# Design review: an antibody Fv against the Tudor domain-containing protein 7 HTH OST-type domain

The target is the HTH OST-type domain of Tudor domain-containing protein 7 from Canis lupus familiaris.

Target sequence: KMDEVQNRIKEILNKHNNGIWISKLPHFYKELYKEELNQGILQQFEHWPHICTVEKPGSGGQDLLLYPAK

Starting Fv, numbered sequentially along each chain: VH: QVQLVQSGAEVKKPGASVKVSCKASGYTSRWYYMNWMRQAPGQGLEWMGWILPKLEWPKYADKFQGRVTFTLDTSISTAYMELSRLRSDDTAVYYCARSQILMGLALDYWGQGTLVTVSS VL: DVVMTQSPLSLPVTLGQPASISCRSSQSLVDDDGDTYLHWYLQKPGQSPQLLIYKASNRFSGVPDRFSGSGSGTDFTLKISRVEAEDVGVYYCMQTLELPYTFGQGTKLEIK

The two are predicted to dock like this:
């Protein structure tokens, strides 16, 4: 089940090479897979350095960016 | 079983400082914000600010800017809030609470609270 | 700062009856993509606050389905379909759209 979610995140990121705002990830996920994204997913990103990277935006604010791994 | 355990109650004199700890367990990601709030006796909740542990990136409410500092000891999964130049109206229960972007930064798990009493 | 105004401040309710709490913000809490940054908490007597509803209408894990949130823009409502004894406490709304985050002044729910 978590392997499926990992693959889905990878697919989303392949469509957004310039990154996506983490706050909007649930919208993309629901649009593509018709399922609600588990809110605990943030916990998994540190375990998926081969899939994604989390970064602070250059400007202020409180949201974070999710990028495909290099 | 996310759990936030805070340090014990403190009694301080005006002009002193207090440092409250918040030890986190049951989760590992450092992309969860740690927030600090306070609640004066019989009063409502007041947000003091947050820190994002991965980046050691704090934000403080303007009211507390210059008097409050958030720090971290990541080796023991502990966040700290230090409030300086205490005065009697700083008497309150201080809470830590976790938040994350995916929940709109709602405060999903809270510590048990730490009573800080400031009296001469 | 975004001002959050709750009503009523005191809410005596008969067990088993519905309850409704209003929260109004001084500016819209909806972002450009339609996400709403309004959350509800319950602080039971002698306890820390606990999250009930996040982003206006999403029930947090473990929260009974008798609790529901609604509203958009500046006007939000928390409803309890049938009040139980364990629902006693102070209810707070909170906004996280703009820094500093701000809470409503609280609504004390009591069984009469």
């Amino acid at each position: 089940k978590m392997d499926e979610v990992q693959n889905r995140i990878k697919e989303i990121l392949n469509k957004h090479n310039n990154g996506i705002w983490i706050s909007k990830l649930p919208h993309f996920y629901k649009e593509l897979y018709k399922e609600e994204l588990n809110q605990g997913i943030l916990q998994q990103f540190e375990h998926w350095p081969h899939i994604c990277t989390v970064e602070k935006p250059g400007s202020g604010g409180q949201d974070l960016l999710l990028y495909p791994a290099k | 079983q996310v759990q936030l355990v805070q340090s014990g109650a403190e009694v301080k004199k005006p002009g002193a400082s207090v440092k409250v700890s918040c030890k986190a367990s049951g989760y590992t990601s450092r992309w969860y914000y740690m927030n600090w709030m306070r609640q004066a006796p019989g009063q409502g909740l007041e947000w003091m600010g947050w820190i994002l542990p991965k980046l050691e990136w704090p934000k403080y409410a303007d009211k507390f800017q210059g008097r409050v500092t958030f720090t971290l000891d990541t080796s023991i999964s502990t966040a700290y809030m230090e409030l300086s130049r205490l005065r009697s109206d700083d008497t309150a229960v201080y809470y830590c609470a976790r938040s994350q972007i995916l929940m709109g930064l709602a405060l999903d798990y809270w510590g048990q609270g730490t009573l800080v009493t400031v009296s001469s | 700062d975004v001002v959050m105004t709750q009503s009523p401040l005191s809410l005596p309710v008969t067990l088993g009856q519905p309850a409704s709490i209003s929260c109004r913000s001084s500016q819209s809490l909806v972002d450009d993509d339609g996400d709403t940054y309004l959350h509800w908490y319950l602080q039971k007597p002698g306890q820390s606050p606990q999250l009930l509803i996040y982003k206006a209408s999403n029930r947090f894990s473990g929260v009974p389905d008798r609790f529901s949130g609604s509203g958009s823009g500046t006007d939000f409502t928390l409803k309890i379909s049938r009040v139980e004894a364990e629902d006693v406490g102070v209810y707070y709304c909170m906004q996280t759209l703009e820094l500093p985050y701000t809470f409503g002044q609280g609504t004390k729910l009591e069984i009469k």

Every structure here, and every verdict on whether a mutation strengthens, weakens or preserves binding, is computed rather than measured.

## The CDR-H3 and CDR-L3 loops

Round 1 makes heavy-chain L102→G, removing a leucine that rests against target I22 and P26. This variant is predicted to bind far more loosely than the starting design, which remains the incumbent. It cannot be placed reliably on the target, so its contacts are unknown. Glycine probably leaves a hydrophobic patch uncovered and may also loosen the loop.

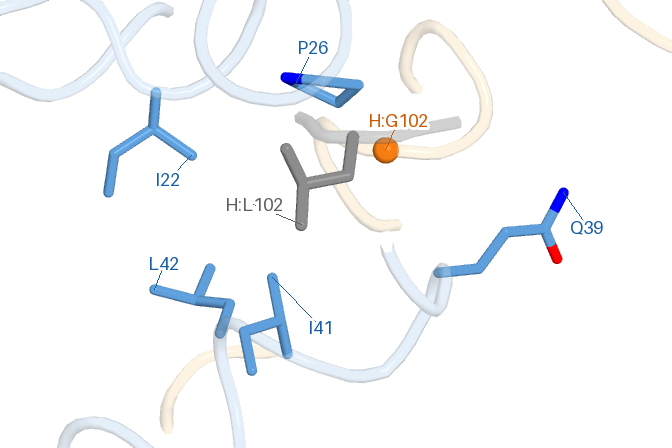
Heavy-chain L102→G, with the old side chain in gray, the new residue in orange, and target I22, P26, Q39, I41 and L42 in blue. In every panel, a dashed line is a polar contact in that particular model; the description keeps to bonds found in a majority of the models.

Round 2 tries heavy-chain L105→G, where leucine lies against target Q62. In the prediction, the mutant looks like a wash, and it is not kept. Glycine only grazes target Q62, but heavy-chain Y33 now packs there, which may compensate.

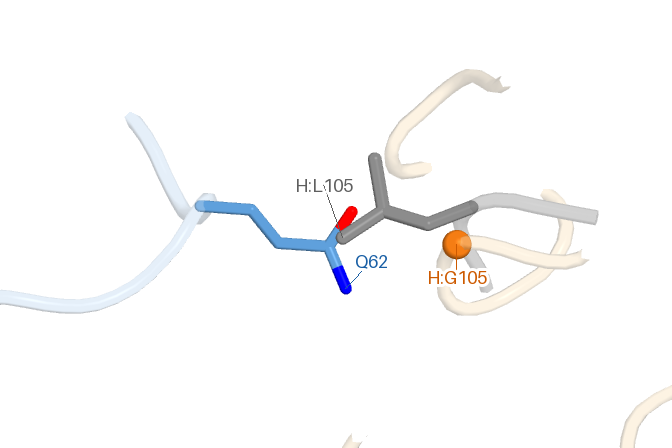
Heavy-chain L105→G beside target Q62.

Round 3 makes light-chain T96→S, at a residue whose backbone hydrogen-bonds to target Q62. The computed affinity exceeds the incumbent's, and the serine is carried forward. The same bond persists, so the contacts do not explain the gain. Losing threonine's methyl group may let the loop settle more comfortably.

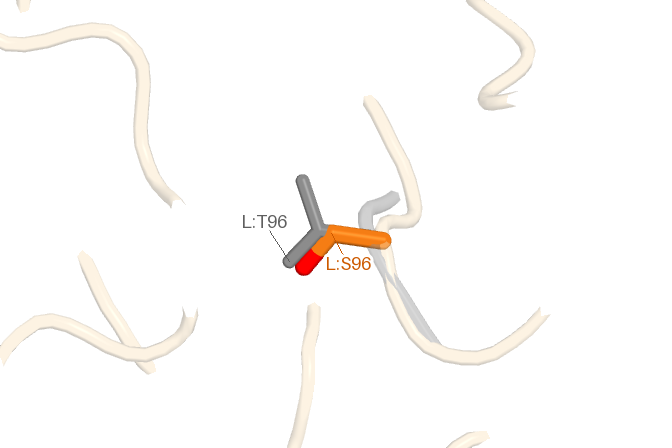
Light-chain T96→S, with no target residue near enough to be drawn.

Round 4 tests heavy-chain Q100→S. The glutamine hydrogen-bonds to the backbone of target Q39 and leans on target L42. The variant is expected to engage the target about as tightly as the incumbent, which stays. Serine loses the bond and scarcely reaches target L42. Either those contacts contribute little, or new hydrogen bonds from heavy-chain T28 and S29 to target H47 and E46 offset them.

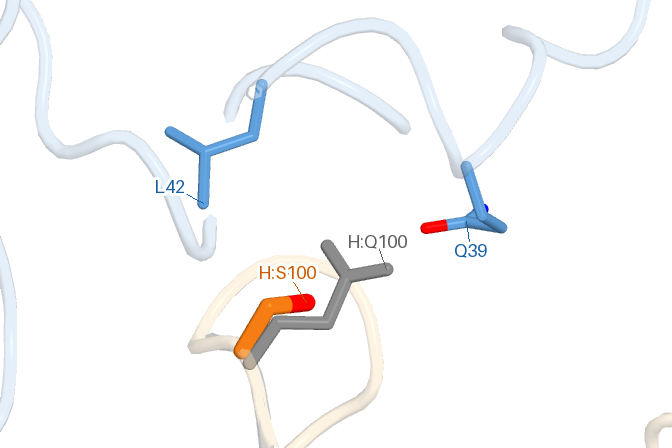
Heavy-chain Q100→S beside target Q39 and L42.

## Around target I22, S23 and K24

Round 5 combines light-chain D35→E + L97→S. The aspartate forms a salt bridge with target K24, while the leucine brushes target Q62. The pair is predicted to bind more loosely than the incumbent and is dropped. Glutamate holds no stable contact, and serine remains marginal at target Q62. The salt bridge may need the shorter acid, although neither mutation is tested alone.

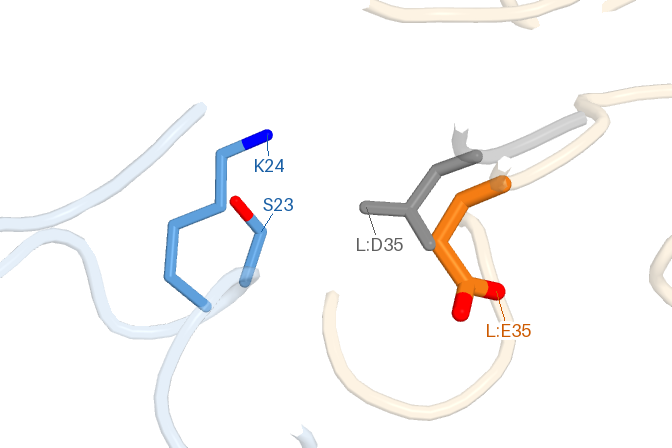
Light-chain D35→E beside target S23 and K24.

Round 6 makes heavy-chain I101→S, replacing a side chain nestled among target I22, S23, D63 and L64. As modelled, this looks like a step backward. Serine touches and hydrogen-bonds to target D63 but gives up the other neighbours. A small polar group apparently cannot replace the branched hydrocarbon that spans both stretches of the target.

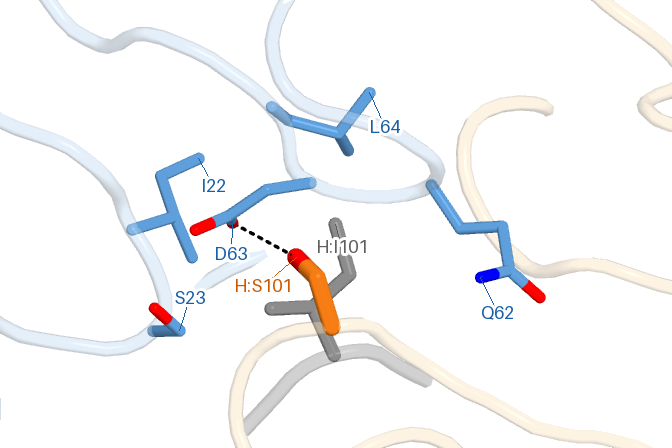
Heavy-chain I101→S among target I22, S23, Q62, D63 and L64.

## Target Q62 and Q39

Round 7 returns to heavy-chain L105→G, again removing the leucine against target Q62, now with light-chain S96 present. The predicted affinity trails the incumbent's. Glycine makes no lasting contact, and heavy-chain I101 slips off target L64. Given the neutral result in round 2, the cost of emptying this position seems to depend on how its neighbours adjust.

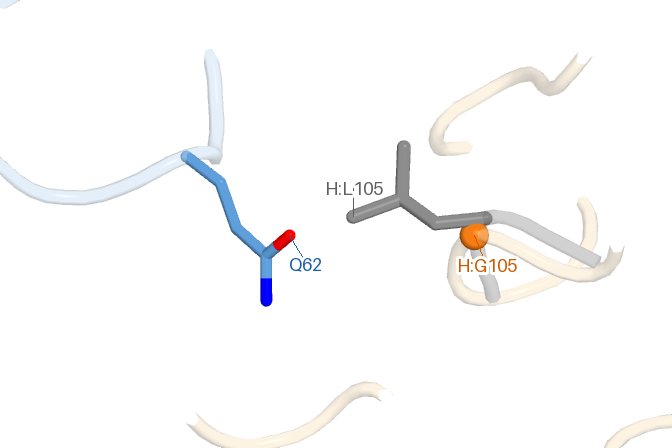
Heavy-chain L105→G beside target Q62.

Round 8 tries light-chain Y101→I. The tyrosine both packs against target Q62 and hydrogen-bonds to it. The binder bearing isoleucine is computed to engage the target less tightly than the incumbent does. Isoleucine finds no consistent partner, and the backbone bond from light-chain S96 to target Q62 also disappears. Holding that glutamine likely takes the ring's reach and its hydroxyl.

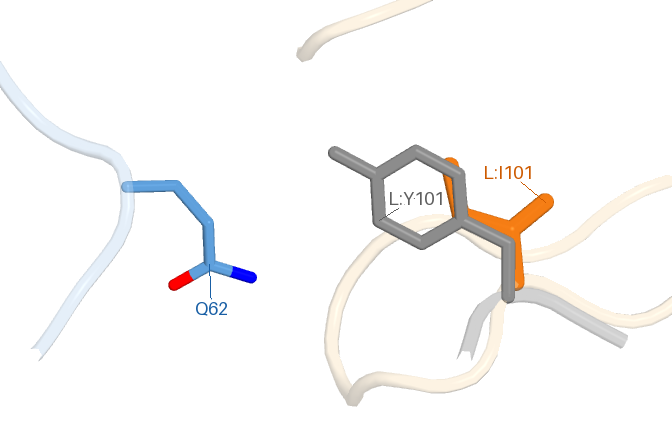
Light-chain Y101→I beside target Q62.

Round 9 makes heavy-chain M103→G, where methionine lies along target Q39. Predicted binding is slightly looser than the incumbent's. Glycine hardly meets target Q39, and light-chain D31 loses its salt bridge to target K24. New contacts, including a salt bridge from heavy-chain R30 to target E46, may soften the loss.

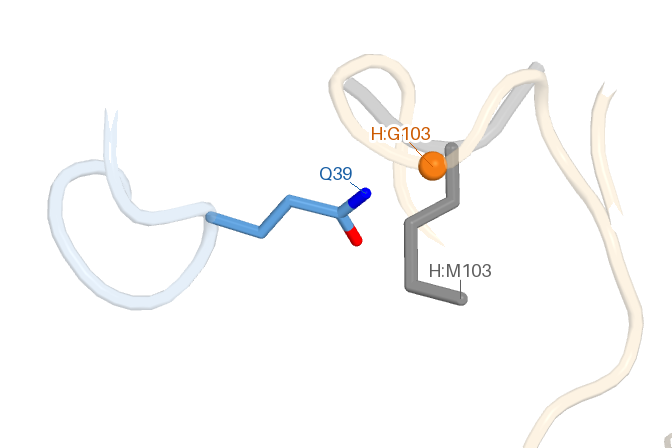
Heavy-chain M103→G beside target Q39.

Round 10 tests light-chain L99→R, at a leucine that only skims target Q62. The modelled mutant looks like a setback. Arginine makes just glancing contact with target G60 and Q62, while heavy-chain W50 loses its packing against target Q62. A bulky charge without an acidic partner may be hard to accommodate here.

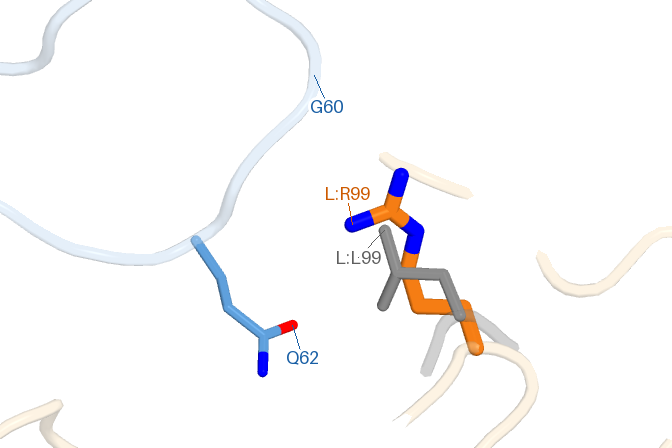
Light-chain L99→R beside target G60 and Q62.

## Target S23 and the K56 to L64 loop

Round 11 makes light-chain Y37→W, enlarging a ring that lightly touches target S23 and K24. The expected affinity roughly equals the incumbent's, so tyrosine stays. Tryptophan settles against target S23, but heavy-chain W50, W57 and Q100 each lose some packing, which may cancel the benefit.

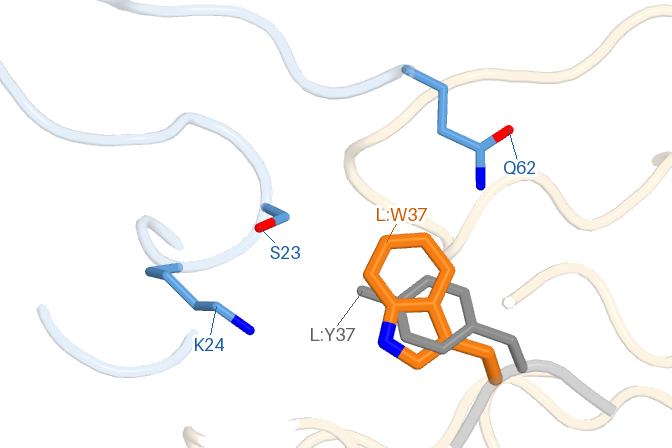
Light-chain Y37→W near target S23, K24 and Q62.

Round 12 combines heavy-chain R30→G + L105→N. In the incumbent, the CDR-H1 arginine scarcely touches target E46, and the leucine rests on target Q62. The double mutant is predicted to engage the target more tightly and becomes the incumbent. Glycine remains marginal at target E46, asparagine hydrogen-bonds to target Q62, and heavy-chain Y32 gains a hydrogen bond to target Q43. Pairing two amides could help, as could shedding an underused arginine, but this round cannot separate the effects.

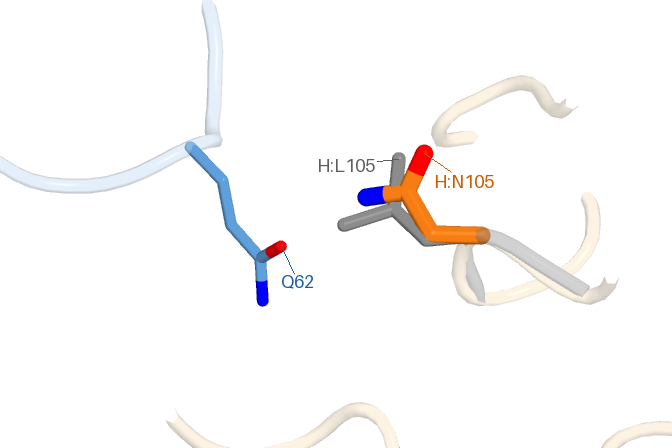
Heavy-chain L105→N beside target Q62.

Round 13 repeats heavy-chain M103→G on the new incumbent, whose methionine still contacts target Q39. Predicted binding is about unchanged, and methionine stays. Glycine again barely reaches target Q39, and light-chain D31 again loses its salt bridge, while heavy-chain K54 gains one with target E46. Together with round 9, this suggests the methionine contributes modestly at most.

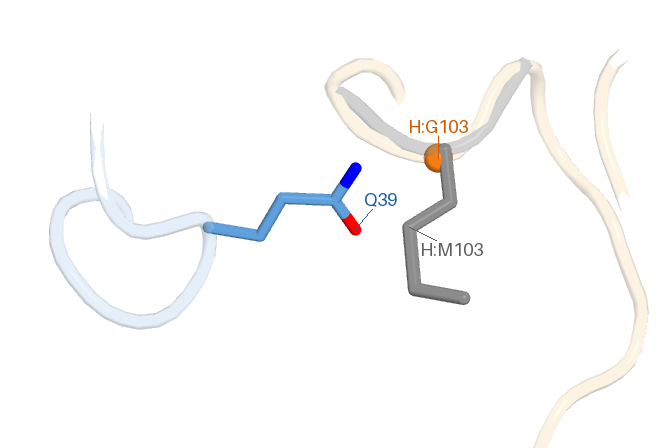
Heavy-chain M103→G beside target Q39.

Round 14 tries heavy-chain W57→Y in CDR-H2, where tryptophan lies against target K56. Computationally it looks like a draw, and it is not adopted. Tyrosine leaves target K56 and just grazes target S59. Added contacts from heavy-chain W31 and Y33 may make up the difference.

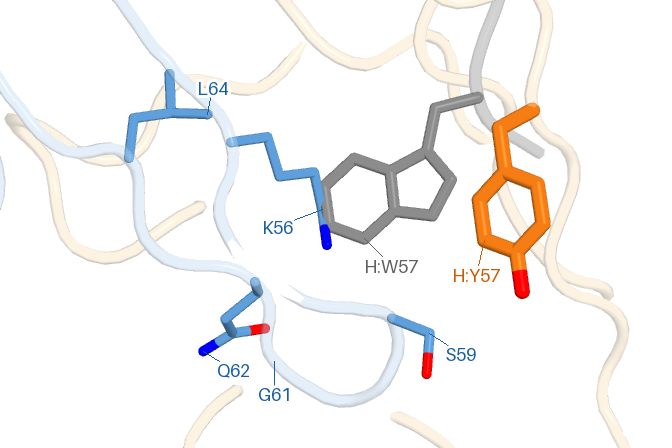
Heavy-chain W57→Y near target K56, S59, G61, Q62 and L64.

Round 15 makes heavy-chain G104→L, at a CDR-H3 glycine with no persistent target contact. The predicted affinity surpasses the incumbent's, and the leucine is carried forward. It packs against target S23, while heavy-chain I101 extends to target Q62 and heavy-chain K54 forms a salt bridge with target E46. Leucine plausibly fills unused space and steadies the loop.

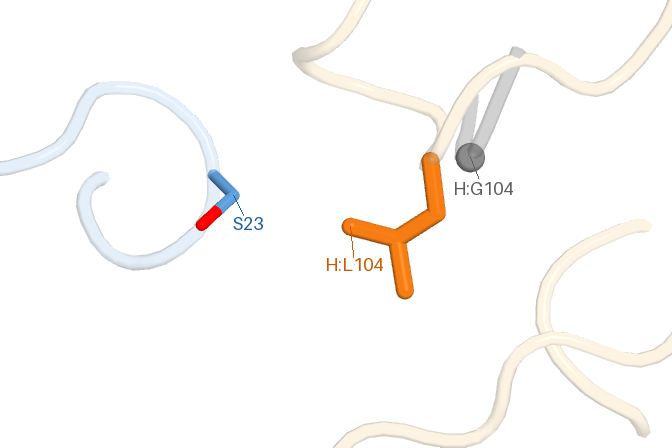
Heavy-chain G104→L beside target S23.

Round 16 tests heavy-chain N105→L, exchanging the asparagine bonded to target Q62 for the starting residue. This binder is expected to hold the target about as tightly as the incumbent, so asparagine stays. Leucine packs against target Q62 instead of bonding to it, and either interaction seems adequate. That hints that heavy-chain R30→G mattered in round 12, though the background has since changed.

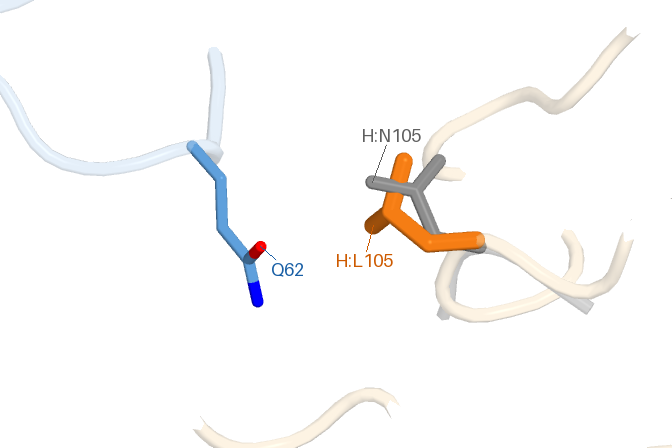
Heavy-chain N105→L beside target Q62.

## The whole interface

The best design carries light-chain T96→S and heavy-chain R30→G + G104→L + L105→N. It is predicted to bind far better than the start, and its interface is modelled with confidence.

Final sequence: VH: QVQLVQSGAEVKKPGASVKVSCKASGYTSGWYYMNWMRQAPGQGLEWMGWILPKLEWPKYADKFQGRVTFTLDTSISTAYMELSRLRSDDTAVYYCARSQILMLNALDYWGQGTLVTVSS VL: DVVMTQSPLSLPVTLGQPASISCRSSQSLVDDDGDTYLHWYLQKPGQSPQLLIYKASNRFSGVPDRFSGSGSGTDFTLKISRVEAEDVGVYYCMQSLELPYTFGQGTKLEIK

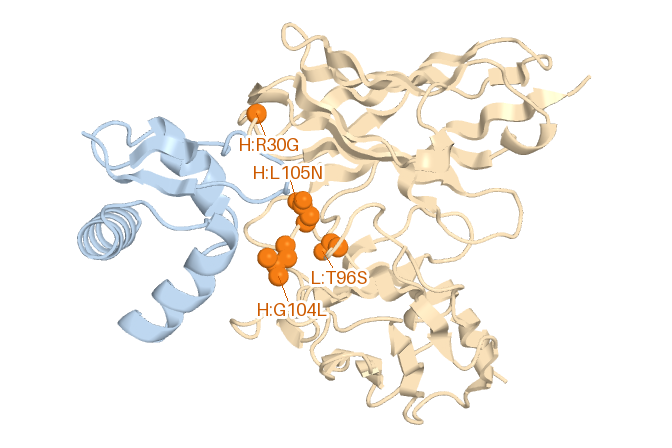
The final complex, with the target in pale blue, the binder in pale orange and side chains that differ from the start as orange spheres.

The predictions favor a hydrophobic CDR-H3, with heavy-chain I101 spanning target I22 and L64, heavy-chain L102 covering target I22 and P26, and heavy-chain L104 against target S23. Around target Q62, they favor tyrosine at light-chain 101, serine at light-chain 96, and either asparagine or leucine at heavy-chain 105. Light-chain D31, D33 and D35 supply acidic partners for target K24. The preferences for aspartate at light-chain 35 and glycine at heavy-chain 30 rest on paired mutations.

Heavy-chain W31 and Y32 add aromatic packing around target L42, although neither is varied. Heavy-chain 57, 100 and 103 and light-chain 37 accept the substitutions tried at little or no predicted cost. The predictions argue against shrinking heavy-chain I101 or L102, replacing light-chain Y101 with isoleucine, placing arginine at light-chain 99 and, less consistently, leaving glycine at heavy-chain 105.